The starting design was a 121-residue nanobody directed at a TipAS antibiotic-recognition domain-containing protein from Planctomycetia.

Target sequence: MNDAEIIPRSYQKWRECITVRCGFPLTRSFVTARLEELRNPKHPKTSEFAQKYGSEYLQQVISWFEQAERSAS

Starting nanobody: QVQLVESGGGLVQAGGSLRLSCAASGFISGINVMYWYRQAPGKEREWVAAIRLSSGSTRYADSVKGRFTISRDNAKNTVYLQMNSLKPEDTAVYYCNVFILKSGAQIYEYWGQGTQVTVSA

The two are predicted to dock like this:
Amino acid sequence: MNDAEIIPRSYQKWRECITVRCGFPLTRSFVTARLEELRNPKHPKTSEFAQKYGSEYLQQVISWFEQAERSAS
Amino acid sequence: QVQLVESGGGLVQAGGSLRLSCAASGFISGINVMYWYRQAPGKEREWVAAIRLSSGSTRYADSVKGRFTISRDNAKNTVYLQMNSLKPEDTAVYYCNVFILKSGAQIYEYWGQGTQVTVSA
Repeated sequence: MNDAEIIPRSYQKWRECITVRCGFPLTRSFVTARLEELRNPKHPKTSEFAQKYGSEYLQQVISWFEQAERSAS
Repeated sequence: QVQLVESGGGLVQAGGSLRLSCAASGFISGINVMYWYRQAPGKEREWVAAIRLSSGSTRYADSVKGRFTISRDNAKNTVYLQMNSLKPEDTAVYYCNVFILKSGAQIYEYWGQGTQVTVSA
């Protein structure tokens, strides 16, 4: 079957993928949990993400979660 | 890994009905919304219906509203597409589809193999 990685390149596309396509609301608790993991370079999944997509994109995704955190209720 | 398997397709006369199933297996705890798409020969894939698994909330493409109903059985990790009042223009391969958010903020899209629906005049 046709499996595809989706690599958003803007905040709006990224937010749409998370909230609409994946179906996860960007609540404060959800965002906080994701940021704690992503900001930990020793976490196996964070290091795997950085190795696969690069540290620059990891920082971009962190900044998108931080932007969402400022908007969360 | 997520695996999606469609079934229930077949040949039916216009005005008839079919019920499609999509069974999900593997990393299914990450699935929140399941989609049906279809692709007729020589055409682009088009969205048909969606269901949010937690609430049962549904949405439909205009071309199928009132004729198709998407439903779920969470115990079986399966969604269904009940297709009534079928028309020849509904002839297509029907696919189920999900987006998954994995740890580390990875986004993946998965498709089933599809099931053929043929509606004869």

Every structure and binding outcome here came from prediction, with nothing measured. Residues are numbered sequentially along each chain, not by an antibody scheme.

CDR3 made most of the interface. Binder Ile107 and Glu109 paired backbone to backbone with target Ile6 and Ala4, in a strand near the N-terminus. Binder Phe99 and Leu101 lay against a largely nonpolar patch including target Ile6, Ile18, Cys22 and Phe24, while binder Ala105 and Gln106 reached target Phe49. Outside CDR3, binder Asn32, Tyr35, Tyr37 and Arg52 hydrogen-bonded to the target stretch from Val20 to Gly23.

Each mutant carried swaps in the binder and was compared with the reference, the best design up to that point.

## Mutant 1

Gly104Gln/Ile107Pro, both in CDR3, came out behind in the prediction. Gln104 settled against target Arg34, which glycine had only grazed. Pro107 kept a backbone hydrogen bond to target Ile6 and reached Cys17, but gave up isoleucine's packing on Pro8 and Ile18. Binder Gln106 traded target Phe49 for Tyr57, and binder Ser103 left target Lys45. The lost nonpolar packing may have outweighed the gains.

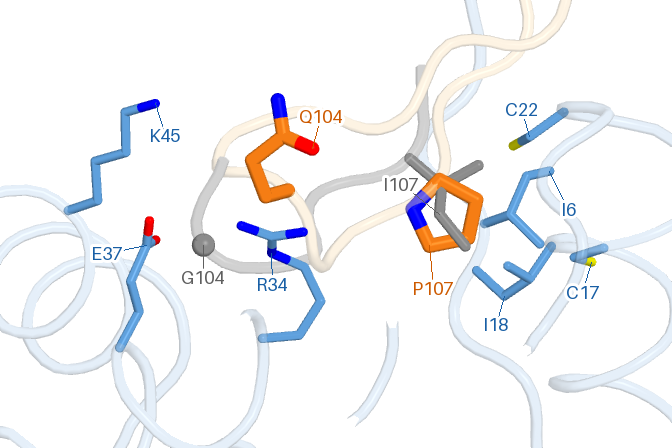
Gly104Gln/Ile107Pro near target Ile6, Cys17, Ile18 and Arg34, with old side chains in gray, new ones in orange and target residues in blue. Dashes in these pictures mark polar contacts in a single prediction; the discussion ignores those that don't recur across predictions.

## Mutant 2

Gln106Phe/Ile107Arg was predicted to weaken binding greatly. The mutant could not be placed reliably on the target, so its new contacts were unknown. Gln106 had rested on target Phe49 and Tyr53, and Ile107 on Ile6, Pro8 and Ile18. Putting a charge among those last nonpolar residues was a plausible cause, although the phenylalanine could have contributed.

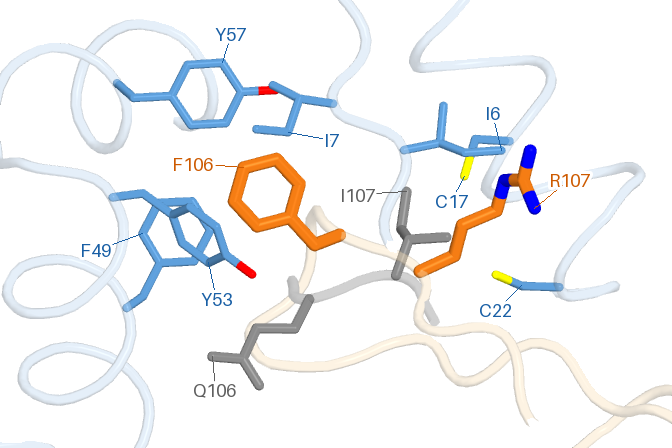
Gln106Phe/Ile107Arg with target Ile6, Cys17, Phe49 and Tyr53.

## Mutant 3

Asn97Gln/Phe99Gln, at the start of CDR3, was inferior by the score. Asn97 had brushed target Arg21, whereas Gln97 made no consistent contact. Phe99 had covered target Ile6, Arg21 and Cys22, and Gln99 retained only Arg21. A polar amide was probably a poor cover for this greasy surface.

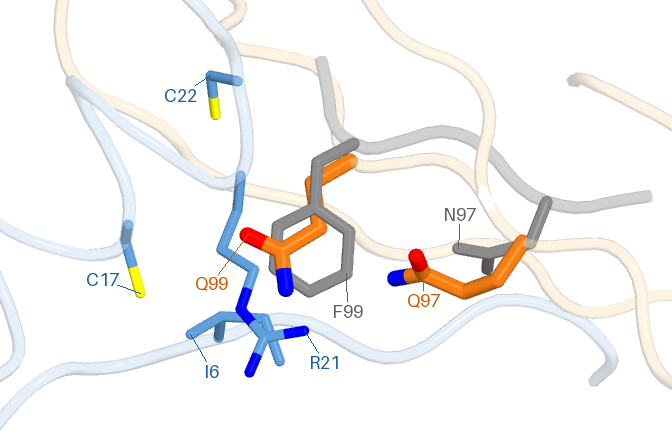
Asn97Gln/Phe99Gln beside target Ile6, Cys17, Arg21 and Cys22.

## Mutant 4

With Asn32Trp/Gly104Lys/Ile107Trp, predicted binding was much weaker, and no dependable pose emerged. In CDR1, Asn32 had hydrogen-bonded to the backbone of target Cys22 and Gly23. Tryptophan added considerable bulk both there and at position 107, while lysine brought a positive charge near target Arg34. Crowding or repulsion could each have been responsible.

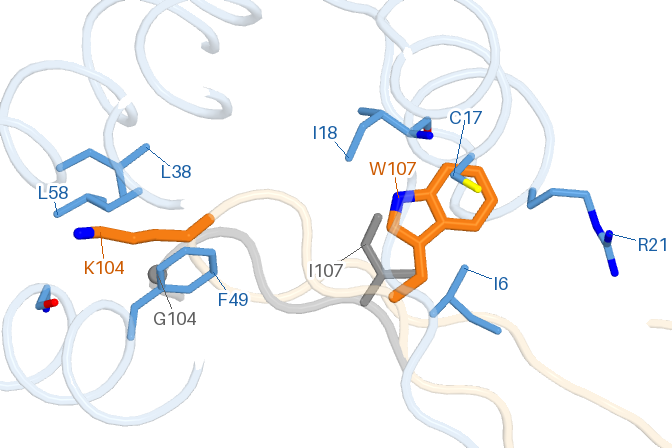
Gly104Lys and Ile107Trp laid onto the reference pose, with target Ile6, Ile18, Leu38 and Phe49.

## Mutant 5

Phe99Met/Ser103Thr/Tyr110His, all in CDR3, came out ahead in the prediction. Met99 kept the ring's contacts with target Ile6, Arg21 and Cys22 and added Cys17, suggesting that a flexible nonpolar chain fitted the patch well. His110 still lay against target Asp3 but now also hydrogen-bonded to it. Thr103 had little contact with target Lys45, where serine had packed.

Elsewhere, binder Leu101 gained packing on target Arg34, and the backbones of binder Gly104 and Trp111 bonded to target Arg34 and Asn2, respectively. No single swap could be credited, and all three were carried into the new reference.

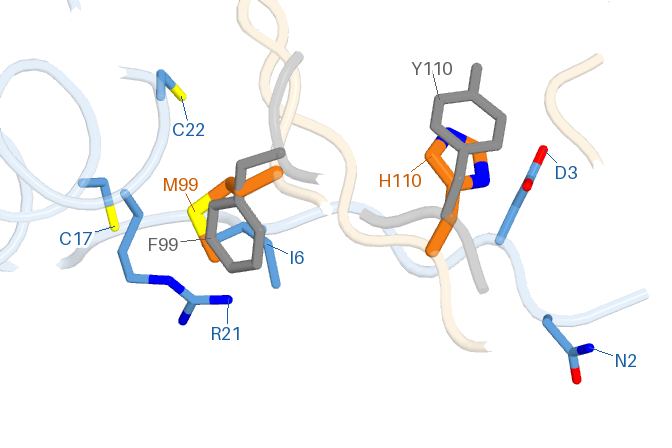
Phe99Met and Tyr110His with target Asp3, Ile6, Cys17, Arg21 and Cys22.

## Mutant 6

Tyr35Trp/Gln106Asp was superior by the score. In CDR1, Tyr35 had bonded to the backbone of target Val20 and Arg21 and leaned on Arg21. Trp35 kept the Arg21 bond and spread its larger ring over both residues. Asp106 rested on target Phe49 and Tyr53 just as glutamine had, so the contacts showed no clear role for its charge.

Binder Asn32 also gained packing on target Phe24, and framework Tyr37 a hydrogen bond to target Arg21. Fuller coverage of this region may have helped. Both swaps were kept, making this mutant the reference.

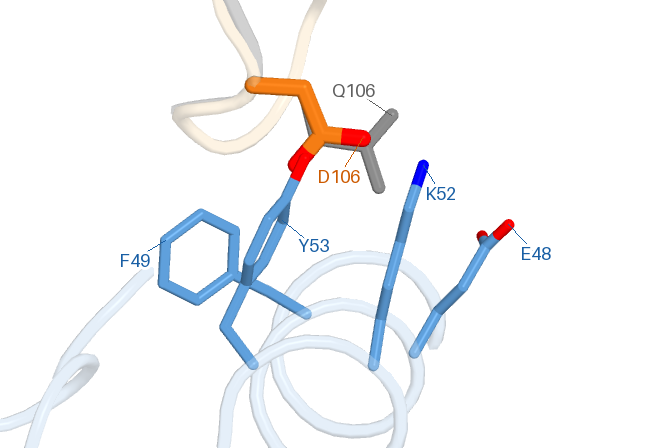
Gln106Asp beside target Glu48, Phe49, Lys52 and Tyr53.

## Mutant 7

Asn32Gln/Gly104Ser/Ile107Arg fell far behind in the prediction and yielded no trustworthy complex. In the reference, the backbone of Gly104 bonded to target Arg34 and Glu37, a close approach that might leave little room for a side chain. Arginine again replaced a nonpolar contact at 107, and glutamine lengthened the amide that had reached target Cys22. The effects could not be separated.

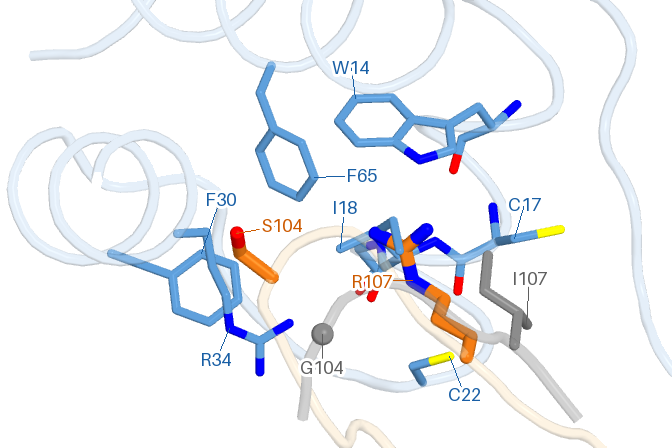
Gly104Ser and Ile107Arg superimposed on the reference pose, with target Cys17, Ile18, Phe30 and Arg34.

## Mutant 8

Leu101Lys/Gly104Ala was expected to hurt badly. Leu101 had nestled among target Ile18, Cys22, Phe24, Phe30 and Arg34. Lys101 held only Phe24 and placed its positive charge close to that of Arg34. Ala104 touched target Leu38 but lacked glycine's backbone bonds, and binder Lys102 lost its backbone bond to Arg34. Poorer filling of the pocket, together with repulsion, offered a likely explanation.

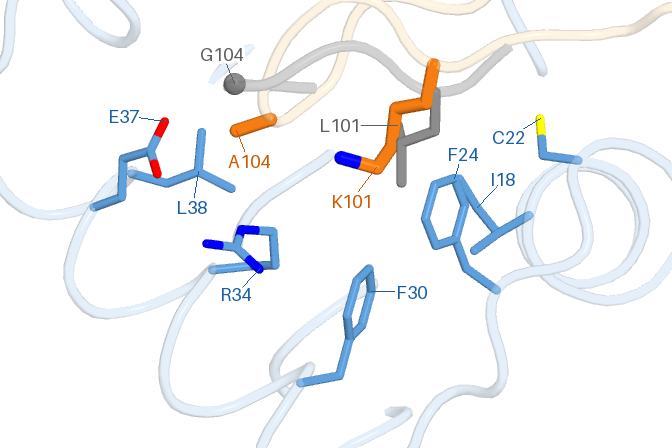
Leu101Lys/Gly104Ala among target Ile18, Phe24, Phe30, Arg34 and Leu38.

## Mutant 9

For Val33Pro/Arg59Asn/Gly104Asp, predicted binding was far weaker, and the placement was too uncertain to read. Val33 in CDR1 had only skimmed target Arg21 to Gly23, and Arg59 in CDR2 had hardly met Val20. Aspartate may have disturbed the close approach of position 104 to target Arg34 and Glu37, though proline could also have reshaped CDR1.

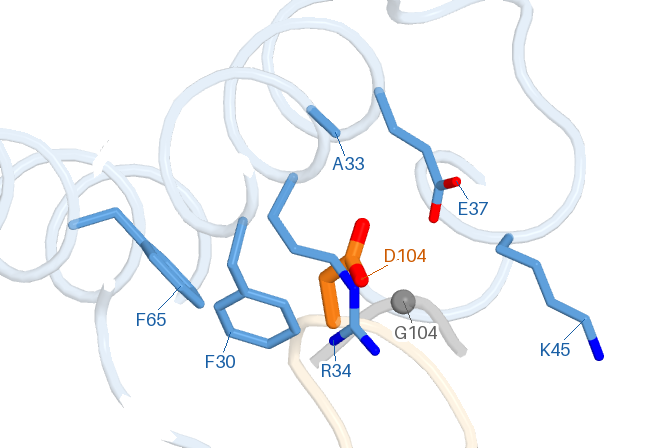
Gly104Asp overlaid on the reference pose, near target Phe30, Arg34, Glu37 and Lys45.

## Mutant 10

Ile100Leu/Leu101Ile, an exchange of isomers in CDR3, was far inferior by the score. Position 100 stayed at the fringe of target Cys22. Ile101 kept target Ile18, Cys22 and Phe24 but no longer reached Phe30 or Arg34. Binder Asn32 and Lys102 lost their bonds to target Cys22 and Arg34, although binder Trp111 gained backbone pairing with target Asn2. Isoleucine branches closer to the backbone than leucine, so the pocket seemed to depend on shape as well as hydrophobicity.

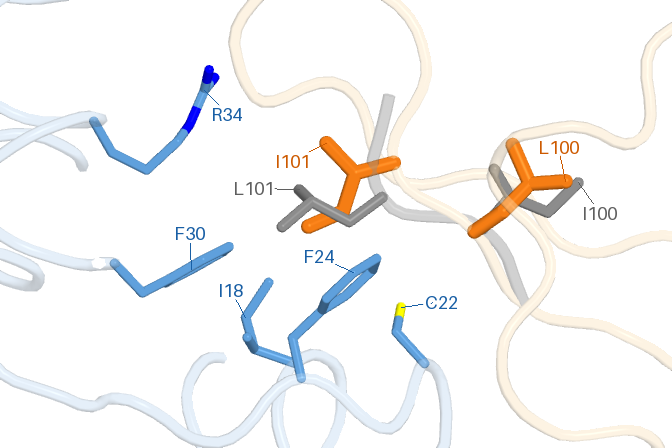
Ile100Leu/Leu101Ile with target Ile18, Cys22, Phe24, Phe30 and Arg34.

## Mutant 11

Gly104Asp/Ile107Met was predicted to weaken binding sharply. Asp104 formed a salt bridge with target Arg34 and touched Leu38, but it sat near the like charge of Glu37 and lost glycine's backbone bonds. Met107 preserved the strand pairing and the contact with target Pro8, while its side chain moved from Ile6 and Ile18 to Cys17 and Cys22.

Binder Leu101 came away from target Ile18, Cys22 and Arg34. The salt bridge, and a new bond from binder Asp106 to target Tyr53, apparently could not make up for the disturbed core.

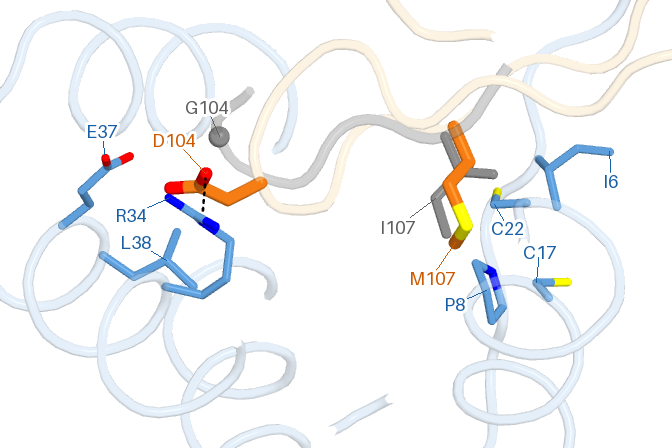
Gly104Asp/Ile107Met with target Ile6, Pro8, Cys17, Arg34 and Glu37.

## Mutant 12

Tyr108Phe/Glu109Lys, late in CDR3, came out far behind in the prediction, with no credible binding pose. Phenylalanine removed the hydroxyl available for bonding to target Lys52. Glu109 had paired with the backbone of target Ala4, rested on Ile6 and formed a salt bridge with Arg21. Reversing its charge would probably have turned that attraction into repulsion.

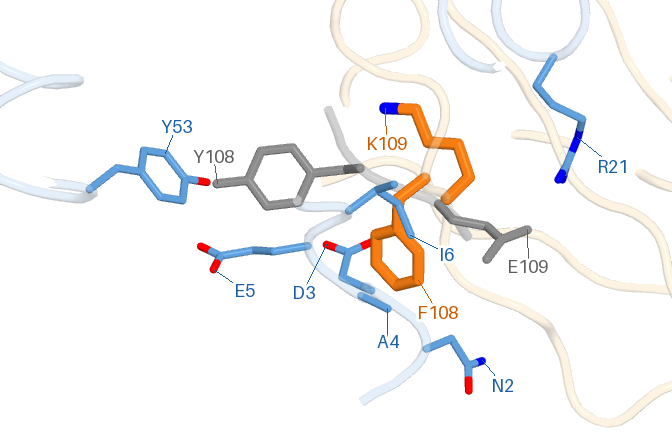
Tyr108Phe/Glu109Lys laid onto the reference pose, with target Ala4, Glu5, Ile6 and Arg21.

## Mutant 13

Asn32Glu/Tyr108Phe was also expected to hurt severely, and its position on the target was unresolved. Asn32 had bonded to the backbone of target Cys22 and lain against Phe24. A carboxylate cannot donate a hydrogen bond to a backbone carbonyl and is costly to bury beside an aromatic ring. That suggested a cause, though the hydroxyl at 108 was missing too.

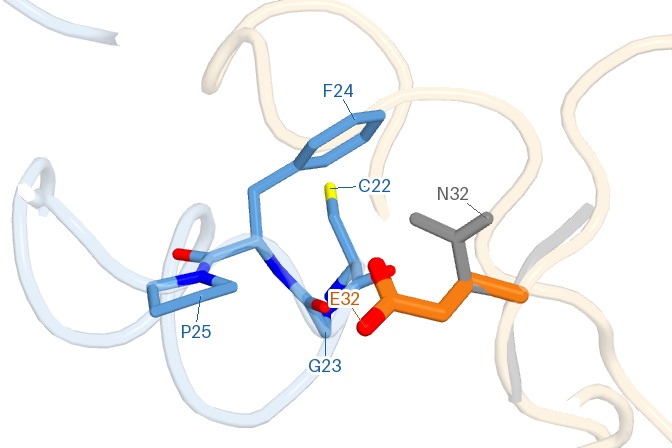
Asn32Glu superimposed on the reference pose, beside target Cys22, Gly23, Phe24 and Pro25.

## Mutant 14

Tyr108His/Glu109Tyr was markedly inferior by the score. His108 reproduced tyrosine's contacts with target Glu5 and Lys52. Tyr109 still touched target Ile6, but both the Arg21 salt bridge and the Ala4 backbone pairing were gone. Binder Leu101 and Gly104 lost their hold on target Arg34, while binder Ala105 and Asp106 gained contacts with target Val61 and Tyr53. The losses pointed mainly to position 109.

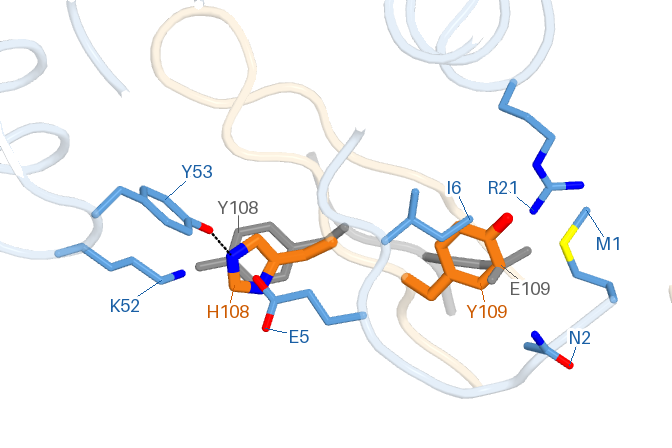
Tyr108His/Glu109Tyr with target Glu5, Ile6, Arg21 and Lys52.

## Mutant 15

With Trp35Tyr/Asp106Met/His110Tyr, predicted binding was weaker. Two of these swaps restored starting residues. Tyr35 regained a backbone bond to target Val20 but no longer packed on it, and Tyr110 touched target Asp3 without histidine's hydrogen bond. Met106 lay on target Phe49 and Tyr53 as aspartate had.

Binder Tyr37 lost its bond to target Arg21, and binder Leu101 and Lys102 let go of target Arg34, though binder Thr103 picked up target Lys45. The result was consistent with a benefit from Trp35 or His110, without isolating either.

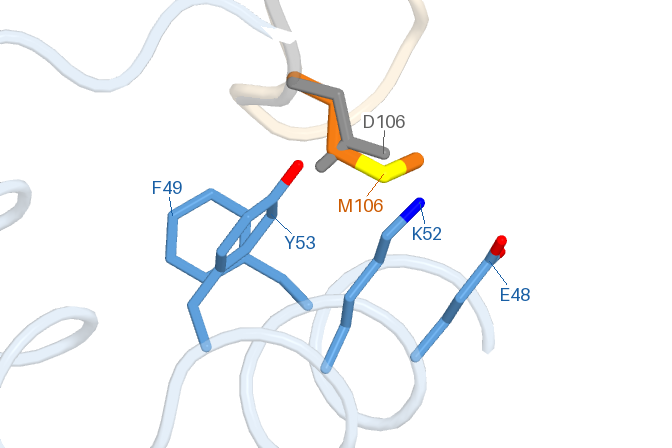
Asp106Met beside target Glu48, Phe49, Lys52 and Tyr53.

## Mutant 16

Asn32Met/Tyr108Phe came out about level in the prediction, and the reference was retained. Met32 stayed on target Phe24 without the bond to Cys22, and Phe108 stayed on target Glu5 without the bond to Lys52. Neither hydrogen bond appeared essential. Because Phe108 was tolerated here, Glu109Lys and Asn32Glu became the likelier causes of the large drops in mutants 12 and 13.

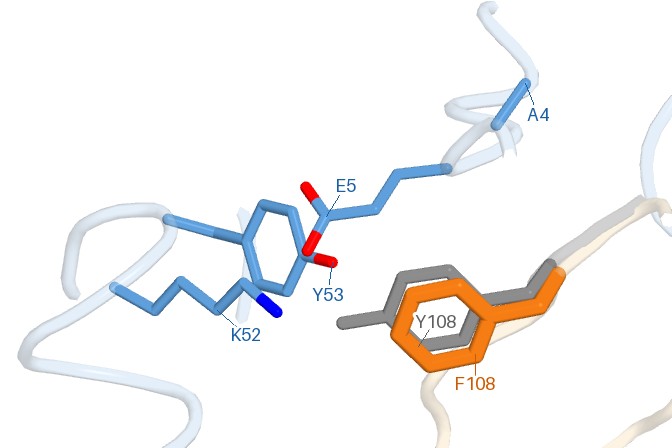
Tyr108Phe with target Ala4, Glu5, Lys52 and Tyr53.

## Mutant 17

Leu101Ser/Ile107Gly was predicted to weaken binding drastically, and no convincing complex formed. Leu101 had filled the pocket lined by target Ile18, Phe24 and Phe30, and Ile107 had covered Ile6, Pro8 and Ile18. Shrinking both presumably removed much of the nonpolar core of the interface.

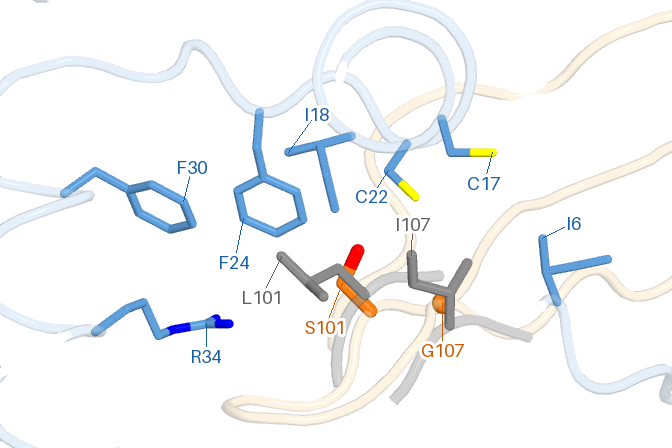
Leu101Ser/Ile107Gly overlaid on the reference pose, with target Ile6, Ile18, Phe24 and Phe30.

## The resulting design

The best design was mutant 6, which differed from the start by Tyr35Trp/Phe99Met/Ser103Thr/Gln106Asp/Tyr110His. It was far superior to the starting nanobody by the score, and its interface was predicted with confidence.

Final nanobody: QVQLVESGGGLVQAGGSLRLSCAASGFISGINVMWWYRQAPGKEREWVAAIRLSSGSTRYADSVKGRFTISRDNAKNTVYLQMNSLKPEDTAVYYCNVMILKTGADIYEHWGQGTQVTVSA

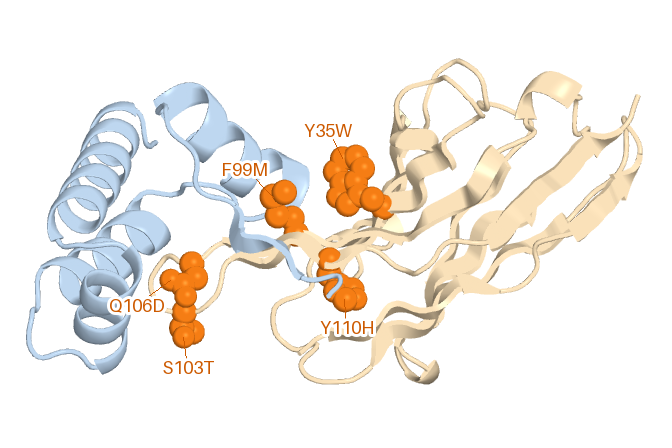
The whole final complex, with the target in pale blue, the binder in pale orange and side chains that differ from the start as orange spheres.

## What this target wants from a binder

The predictions favored a well-fitted nonpolar core in CDR3: Met99 over target Ile6, Cys17 and Cys22, Leu101 reaching Phe24 and Phe30, and Ile107 covering Ile6, Pro8 and Ile18. They also favored glycine at 104, with its backbone close to target Arg34 and Glu37. Every mutant that altered 101, 104 or 107 fell behind, although each carried more than one swap.

Around that core, the preferred design paired its backbone with the target's N-terminal strand and placed an acid at 109 opposite target Arg21. It had a broad aromatic at 35 over target Val20 and Arg21, and a hydrogen-bonding histidine at 110 beside target Asp3. Binder positions 32 and 108 seemed more forgiving, accepting methionine and phenylalanine together, and position 106 made similar contacts with glutamine, aspartate or methionine.

The predictions argued against polar or charged residues in the core, reshaping Leu101 or Ile107, adding a side chain at 104, placing an acid at 32, and removing the acid at 109.